Substitutions in an antibody Fv modelled against a bacterial mannose-6-phosphate isomerase-like protein

A leucine in a short helix near the target's C terminus stood out in the site, within reach of both antibody chains. The target was a bacterial protein annotated as similar to mannose-6-phosphate isomerase/mannose-1-phosphate guanylyl transferase, possibly a single domain of it. However plausible they seem, all structures and binding effects described here were computed, not measured.

Target sequence: MLSATPMNWRLVMKGDAVTENAIGREPKILHRSDWASHDQLWKGDVQGKDIGTEVTVLFYCTDEIGAGPLWHVHPYDEIFIVRNGNALFTIGDKKIEATAGDILLGPANVPHKYHNVGPGSLETTDIHVSESWIQTDLDDPELMAE

Starting Fv: VH: QVQLLESGAELARPGASVKLSCKASGYTFDDFFIQWVRQRPGQGLEWIGAIRMKTGKTRYSQKFKGKATLTADTSSSTASMQLSSLASEDSAVYYCARGIEVLQYWGQGTSVTVSS VL: DIQMTQSPSSLSASLGGKVTITCKANQDIKTSLAWYQHKPGKGPRLLIYYASRLLSGISSRFSGSGSGRDYSFSISNLEPEDAATYYCLQLYSSRFTFGGGTKLEIK

Predicted complex (target, then binder):
Amino acid sequence: MLSATPMNWRLVMKGDAVTENAIGREPKILHRSDWASHDQLWKGDVQGKDIGTEVTVLFYCTDEIGAGPLWHVHPYDEIFIVRNGNALFTIGDKKIEATAGDILLGPANVPHKYHNVGPGSLETTDIHVSESWIQTDLDDPELMAE
Amino acid sequence: QVQLLESGAELARPGASVKLSCKASGYTFDDFFIQWVRQRPGQGLEWIGAIRMKTGKTRYSQKFKGKATLTADTSSSTASMQLSSLASEDSAVYYCARGIEVLQYWGQGTSVTVSS
Amino acid sequence: DIQMTQSPSSLSASLGGKVTITCKANQDIKTSLAWYQHKPGKGPRLLIYYASRLLSGISSRFSGSGSGRDYSFSISNLEPEDAATYYCLQLYSSRFTFGGGTKLEIK
Repeated sequence: MLSATPMNWRLVMKGDAVTENAIGREPKILHRSDWASHDQLWKGDVQGKDIGTEVTVLFYCTDEIGAGPLWHVHPYDEIFIVRNGNALFTIGDKKIEATAGDILLGPANVPHKYHNVGPGSLETTDIHVSESWIQTDLDDPELMAE
Repeated sequence: QVQLLESGAELARPGASVKLSCKASGYTFDDFFIQWVRQRPGQGLEWIGAIRMKTGKTRYSQKFKGKATLTADTSSSTASMQLSSLASEDSAVYYCARGIEVLQYWGQGTSVTVSS
Repeated sequence: DIQMTQSPSSLSASLGGKVTITCKANQDIKTSLAWYQHKPGKGPRLLIYYASRLLSGISSRFSGSGSGRDYSFSISNLEPEDAATYYCLQLYSSRFTFGGGTKLEIK
């Protein structure tokens, strides 16, 4: 008689959350060549669904003064990390100056944009609180309207 | 490395139309705008309008509505401006520029001469 | 539309000298202003953006200042190559408007 069912090592580790993470999710590494769309540029993305997590990471750069992501909205929160340079963020009706090291919150369903104010280049790392990148581009009444 | 190359000089008769082009190179993978500016002889710079290359959406100076028509060909990164019903007052140098908040990159200018 | 009043319309100055050009907006433009150099046969050249910020690669002999409605642009230690027409451009509205221009002659 198989009187002893093999011990489920998950139970020996105590705590379902720890056991579930140890079994269902392995550590992953992505090298720059795995996410960068252009060699030597801080530009690209990793969607969470492709690495088994619930956040998506975007990498953005420009050396053009006044350039940046245009007016748009997400159905989820976004965290902006200014890696290098200086930017003006417009989040809803607020305009916020930011520099390297700053972190900003773009709340779900609030339209936003940002642009490089120089000197030099702008680089950001933008975290979307979603496994998928979902974006609705909007007409910007400050720039162009039909 | 952004460069704007404008089409060559135009000579036209009153009442005709001309089409000017502006080809962008360098960083054309980003969404960008092409702005149009003119300078009549002995006059200053005047903004004509803008086009968003990705969508073709336009905005015009009130003065140039009905005179200028902006179009974009995203696959070739080329913006065009058609000037219609030309008159002697339309003789000018026409510039394209690239920029959203700041007009940083400029073409060399296209001369348009309208004479009978 | 935002109107920019630029002064003077022309200016003559000596090598090594200094000149100052002004632009006044008909409303607060919150330092959203650029300065351009324009020479015949060439496209305008951006020198200063956001009122006071020097574009990378532009000589520090060029400077800008101002706030609200009142803005100034200066060239120090004038060189022969500074002979040009200079324009301000308000950047506050996407319906861009230029000042009337200042023609600088070096004598």

The prefixes H: and L: mark the binder's heavy and light chains, each numbered sequentially; unprefixed residues belong to the target. The leucine, L143, lay between E142 and M144. The site also included the acidic loop residues D137 and D139, loops bearing E64, I65, L70 and V117, and the strand residues K113 and H115. Each design was made from, and compared with, the best so far, called the template.

Against the starting template, H:R59Q in CDR-H2 was predicted to make a better binder. The arginine had hydrogen-bonded to the L143 backbone. The shorter, neutral glutamine bonded to the A145 backbone instead and kept the packing against M144, which H:R52 now also touched. An amide may suit this stretch of exposed backbone. This design became the template.

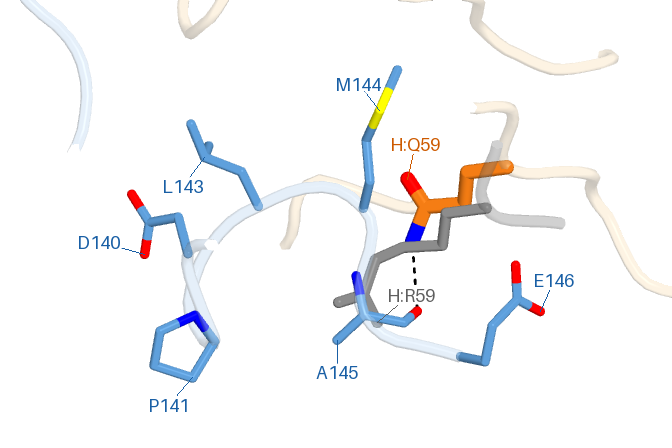
H:R59Q beside target L143, M144 and A145, with the old side chain gray, the new one orange and target residues blue. Dashes in these pictures mark polar contacts in a single prediction; the text counts only contacts that most of the models share.

H:R52L/L:Y49G/L:Y50I/L:S94T strongly disfavored predicted binding. No reliable pose emerged. In the template, H:R52 had rested on L70 and M144, the light-chain tyrosines had covered I65 and V117, and L:S94 had bonded to the M144 backbone. Removing both rings plausibly cost hydrophobic cover, but no substitution was isolated.

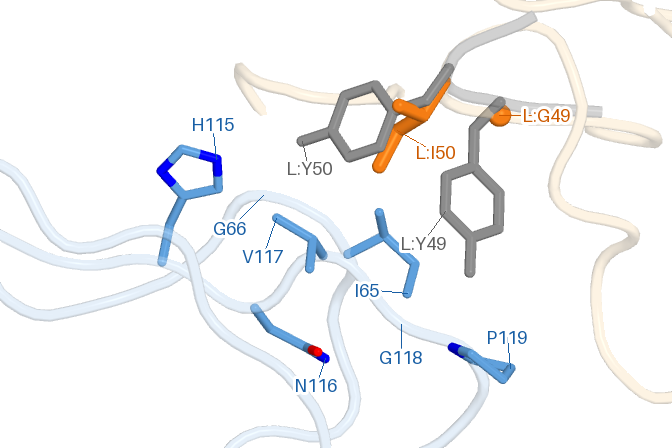
L:Y50I and L:Y49G, overlaid on the template pose, near I65 and V117.

The binder with H:Q59M/H:V102L/H:Y105N/L:L55V was expected to underperform the template badly. It could not be placed with confidence. Methionine lacked the amide that had bonded to A145, while the other substitutions reshaped side chains facing E64 and I65; any of these could have mattered.

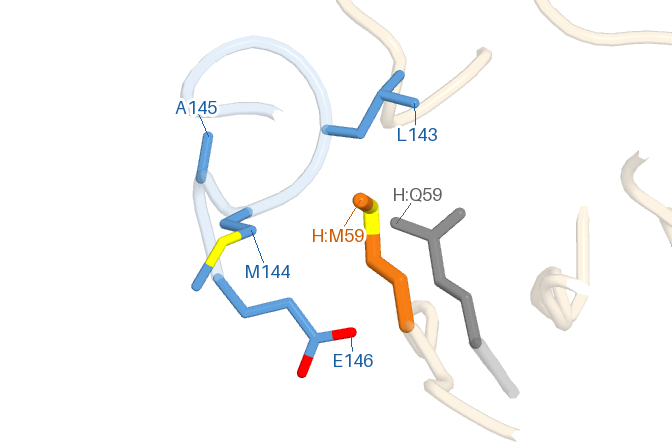
H:Q59M beside M144 and A145.

H:K57Y in CDR-H2 was predicted to leave a much poorer binder. The lysine had formed a salt bridge with D139 and lain against M144. The variant had no dependable pose, but an uncharged ring could not replace that ion pair, suggesting that positive charge mattered here.

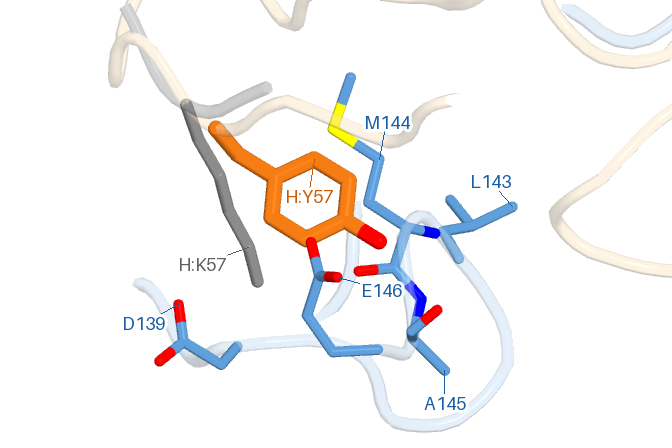
H:K57Y, overlaid on the template pose, near D139 and M144.

H:F29E in CDR-H1 had a roughly neutral influence on modelled binding. The phenylalanine's packing against H38, L41 and K43 gave way to packing and a hydrogen bond with Y60, apparently an even trade. The template was retained.

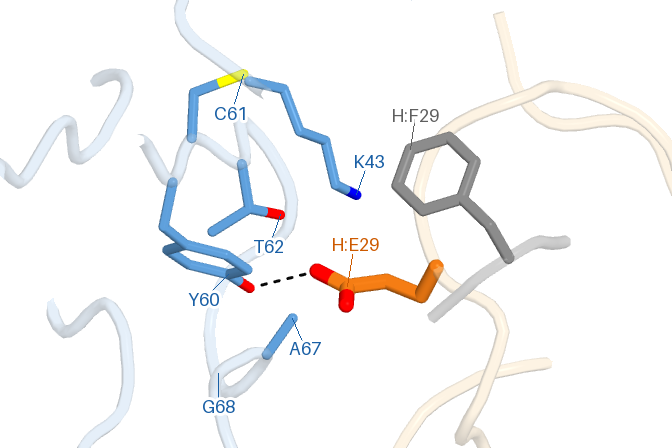
H:F29E near K43 and Y60, with the old binder overlaid on the new pose.

The binder with H:F33W, also in CDR-H1, was predicted to fall far short of the template. The phenylalanine had sat against L70 and M144. The larger indole may have been hard to accommodate, though no trustworthy pose was available to show this.

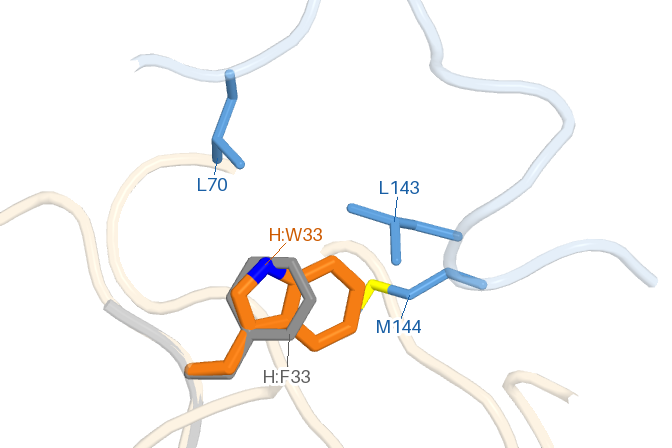
H:F33W, overlaid on the template pose, near L70, L143 and M144.

H:F29E/H:E101Y was predicted to give a far better binder. H:E29 again engaged Y60. In CDR-H3, where the glutamate had only grazed the target, tyrosine hydrogen-bonded to K113 and packed against H115 and L143. Since H:F29E alone had been neutral, the gain probably came from this ring bridging strand and helix, perhaps aided by its partner. Both substitutions entered the template.

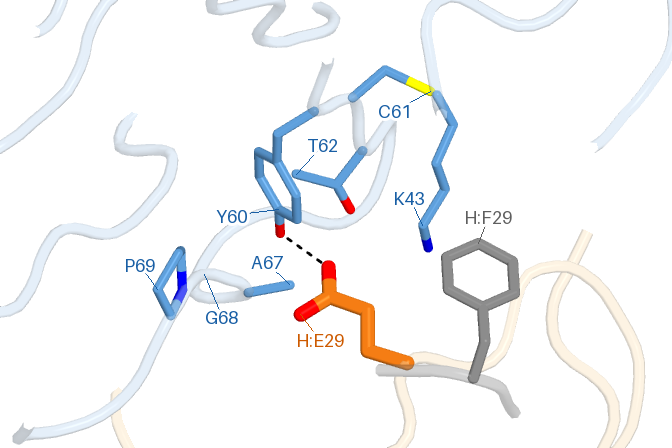
H:F29E near Y60 and G68, with the old binder overlaid on the new pose.

On this template, H:F33W had little influence on predicted binding and was not kept. Tryptophan held L143 but gave up L70 and M144. H:R52 gained L70 packing and a salt bridge to D137, while backbone bonds to M144 and A145 disappeared. The earlier penalty therefore seemed to depend on the surrounding residues.

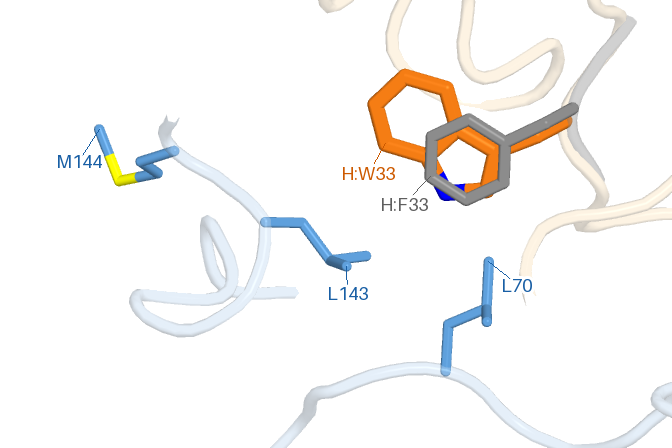
H:F33W beside L70, L143 and M144.

The binder with H:K57F/H:Y101S/L:Y49M/L:Y50L trailed the template by a wide predicted margin. H:F57 spread across D139, L143 and M144, and L:M49 still touched I65. However, H:S101 lost the K113 bond and the ring's packing, and L:L50 no longer held H115 or V117. The lost tyrosine contacts plausibly outweighed the new packing.

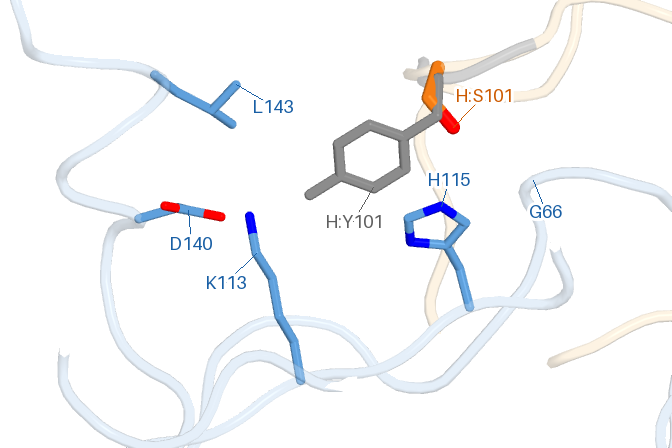
H:Y101S near K113, H115 and L143.

H:K57I/H:Y101T/L:Y50T/L:L55V was also predicted to make a much poorer binder. H:T101 bonded to the G66 backbone in place of the tyrosine's contacts with K113, H115 and L143. H:I57 only brushed the target, and L:T50 and L:V55 made no stable contact. The shorter side chains apparently lacked reach, although their effects were not separable.

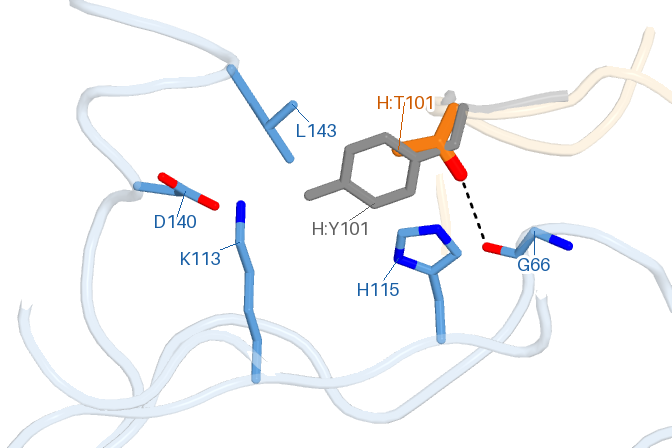
H:Y101T near G66, K113 and H115.

H:Y27D in CDR-H1 was about neutral for computed binding. The tyrosine had merely skimmed L41 and the aspartate made no lasting contact, as would fit a peripheral position. The template stayed unchanged.

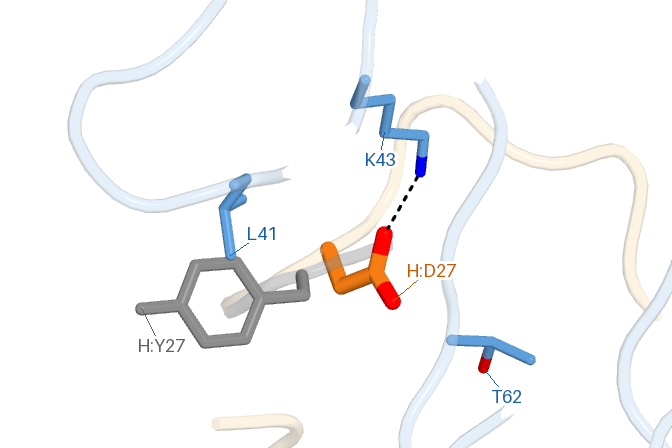
H:Y27D near L41 and K43.

The binder with H:Y27D/H:F33W/H:T58E/L:S94N was predicted to outbind the template. In CDR-L3, asparagine bonded to the backbone of L143, where serine had bonded to that of M144. H:W33 packed against L70 and L143, and H:R52 gained L70 packing and a D137 salt bridge. H:D27 and H:E58 made little or no contact, and H:E29 left Y60. H:Y27D and H:F33W had each been neutral on this template, so the gain could have arisen from the other substitutions or from the combination. All four were carried forward.

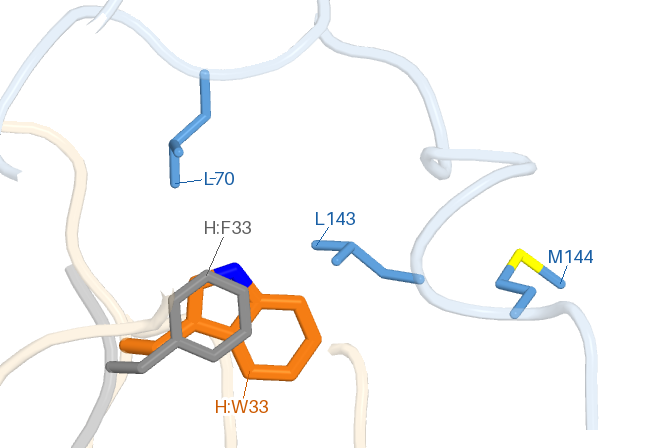
H:F33W with L70, L143 and M144.

H:D31Q in CDR-H1 was predicted to leave a poorer binder. Glutamine kept the L70 packing and removed a negative charge near D137, which should have relieved repulsion. Yet the salt bridge between H:R52 and D137 was lost, as was H:K57 packing against D139. The aspartate may have helped position these basic neighbors.

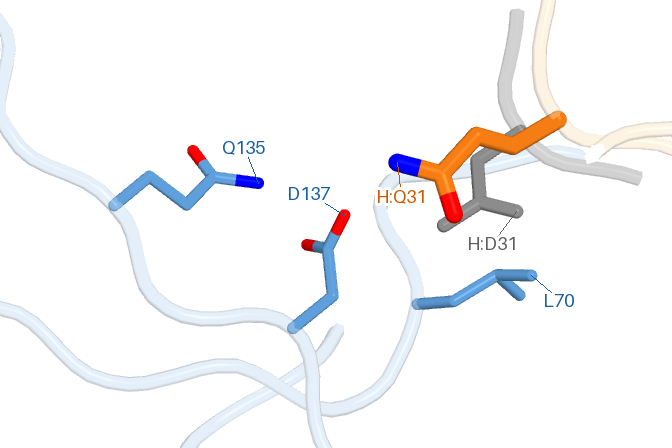
H:D31Q near L70 and D137.

H:R52D/L:Y50G heavily disfavored modelled binding. The arginine had touched L70, paired with D137 and bonded to the L138 backbone; aspartate kept only a faint L70 contact and presented the same charge as this acidic loop. Glycine removed the V117 packing, and H:K57 lost its D139 salt bridge. Either substitution could have been responsible.

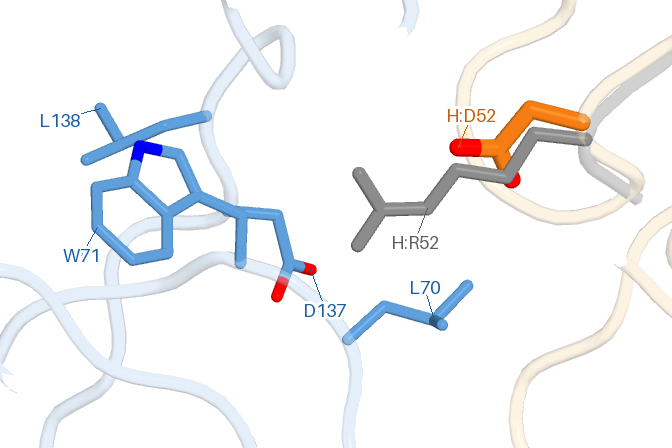
H:R52D near L70, D137 and L138.

The binder with H:D31L/L:R53K was expected to perform far below the template. Although hydrophobic, the leucine only grazed L70 and its neighbors. In CDR-L2, lysine failed to reproduce the arginine's hydrogen bonds to the V117 and G118 backbone, a task well suited to a guanidinium group. H:W33 also lost its L143 packing.

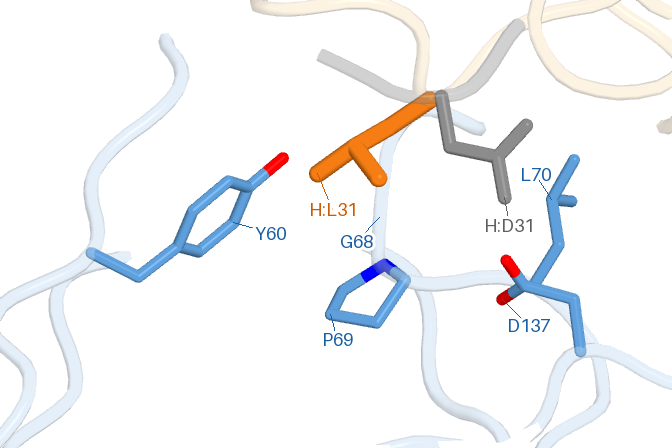
H:D31L near Y60, G68 and L70.

H:F32Y/H:R52F/H:V102F/L:N94I was predicted to yield a much poorer binder. H:F52 and L:I94 still packed against L70 and L143, respectively, but forfeited the D137 salt bridge and the backbone bonds to L138 and L143. H:F102 met the same residues as valine, and H:Y32 had no stable contact. Extra hydrophobic surface apparently did not compensate for the polar losses.

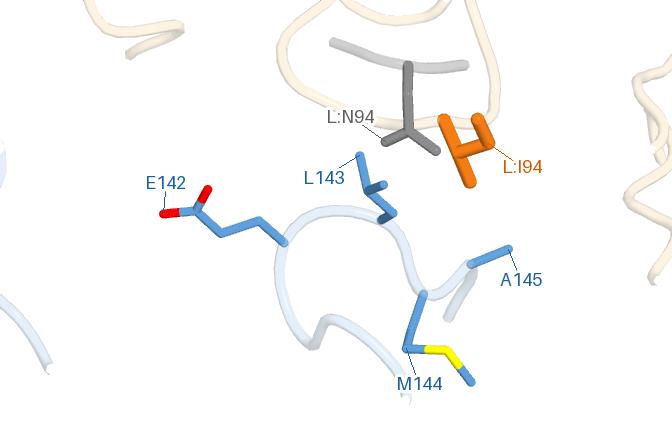
L:N94I beside L143 and A145.

H:Q59R/H:Y101E/L:N94S/L:R95S disfavored predicted binding. H:E101 formed a salt bridge with K113 but lay close to the like-charged E142. H:R59 and L:S94 touched L143 without the backbone bonds of the amides they replaced, and L:S95 lost the arginine's salt bridge to E146. The new ion pair seemingly could not offset these costs.

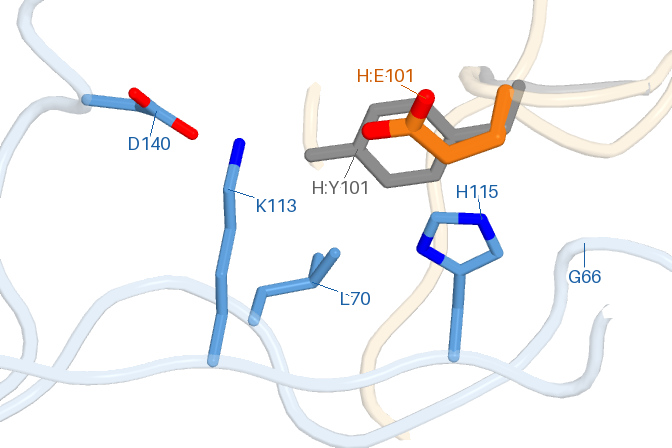
H:Y101E near K113 and H115.

The best design overall carried H:Y27D/H:F29E/H:F33W/H:T58E/H:R59Q/H:E101Y/L:S94N. It was predicted to bind far better than the starting Fv, with a confidently modelled interface.

Final Fv: VH: QVQLLESGAELARPGASVKLSCKASGDTEDDFWIQWVRQRPGQGLEWIGAIRMKTGKEQYSQKFKGKATLTADTSSSTASMQLSSLASEDSAVYYCARGIYVLQYWGQGTSVTVSS VL: DIQMTQSPSSLSASLGGKVTITCKANQDIKTSLAWYQHKPGKGPRLLIYYASRLLSGISSRFSGSGSGRDYSFSISNLEPEDAATYYCLQLYSNRFTFGGGTKLEIK

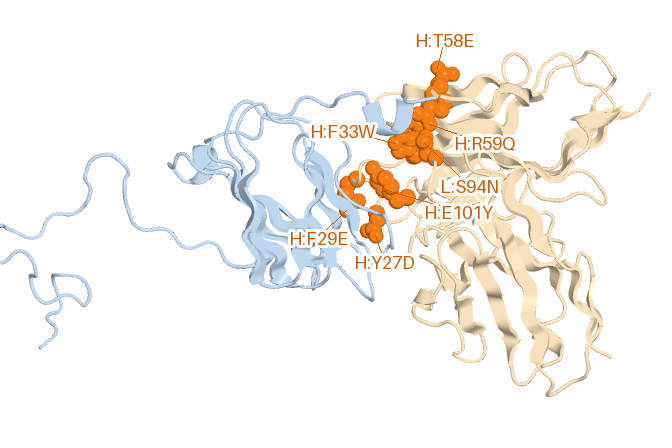
The final complex, with the target pale blue, the binder pale orange and side chains differing from the start as orange spheres.

The predictions favored a binder that surrounded L143, with H:I100 and an aromatic H:33 against its side chain and the amides H:Q59 and L:N94 bonding to its backbone. They favored tyrosine at H:101, reaching K113 and H115, and positive charge toward acidic residues: H:R52 and H:K54 at D137, H:K57 at D139, H:R98 at E64 and L:R95 at E146. L:Y49, L:Y50 and H:V102 covered I65 and V117, L:R53 held the adjacent backbone, and the acidic H:E29 and H:D30 faced K43. H:27 and H:29 tolerated substitution.

The predictions argued against replacing H:D31 despite its nearness to D137, removing charge from H:52 or H:57, and shrinking H:Y101 or the light-chain tyrosines. Of these warnings, only those for H:D31 and H:K57 had support from single substitutions; the rest were inferred from combinations.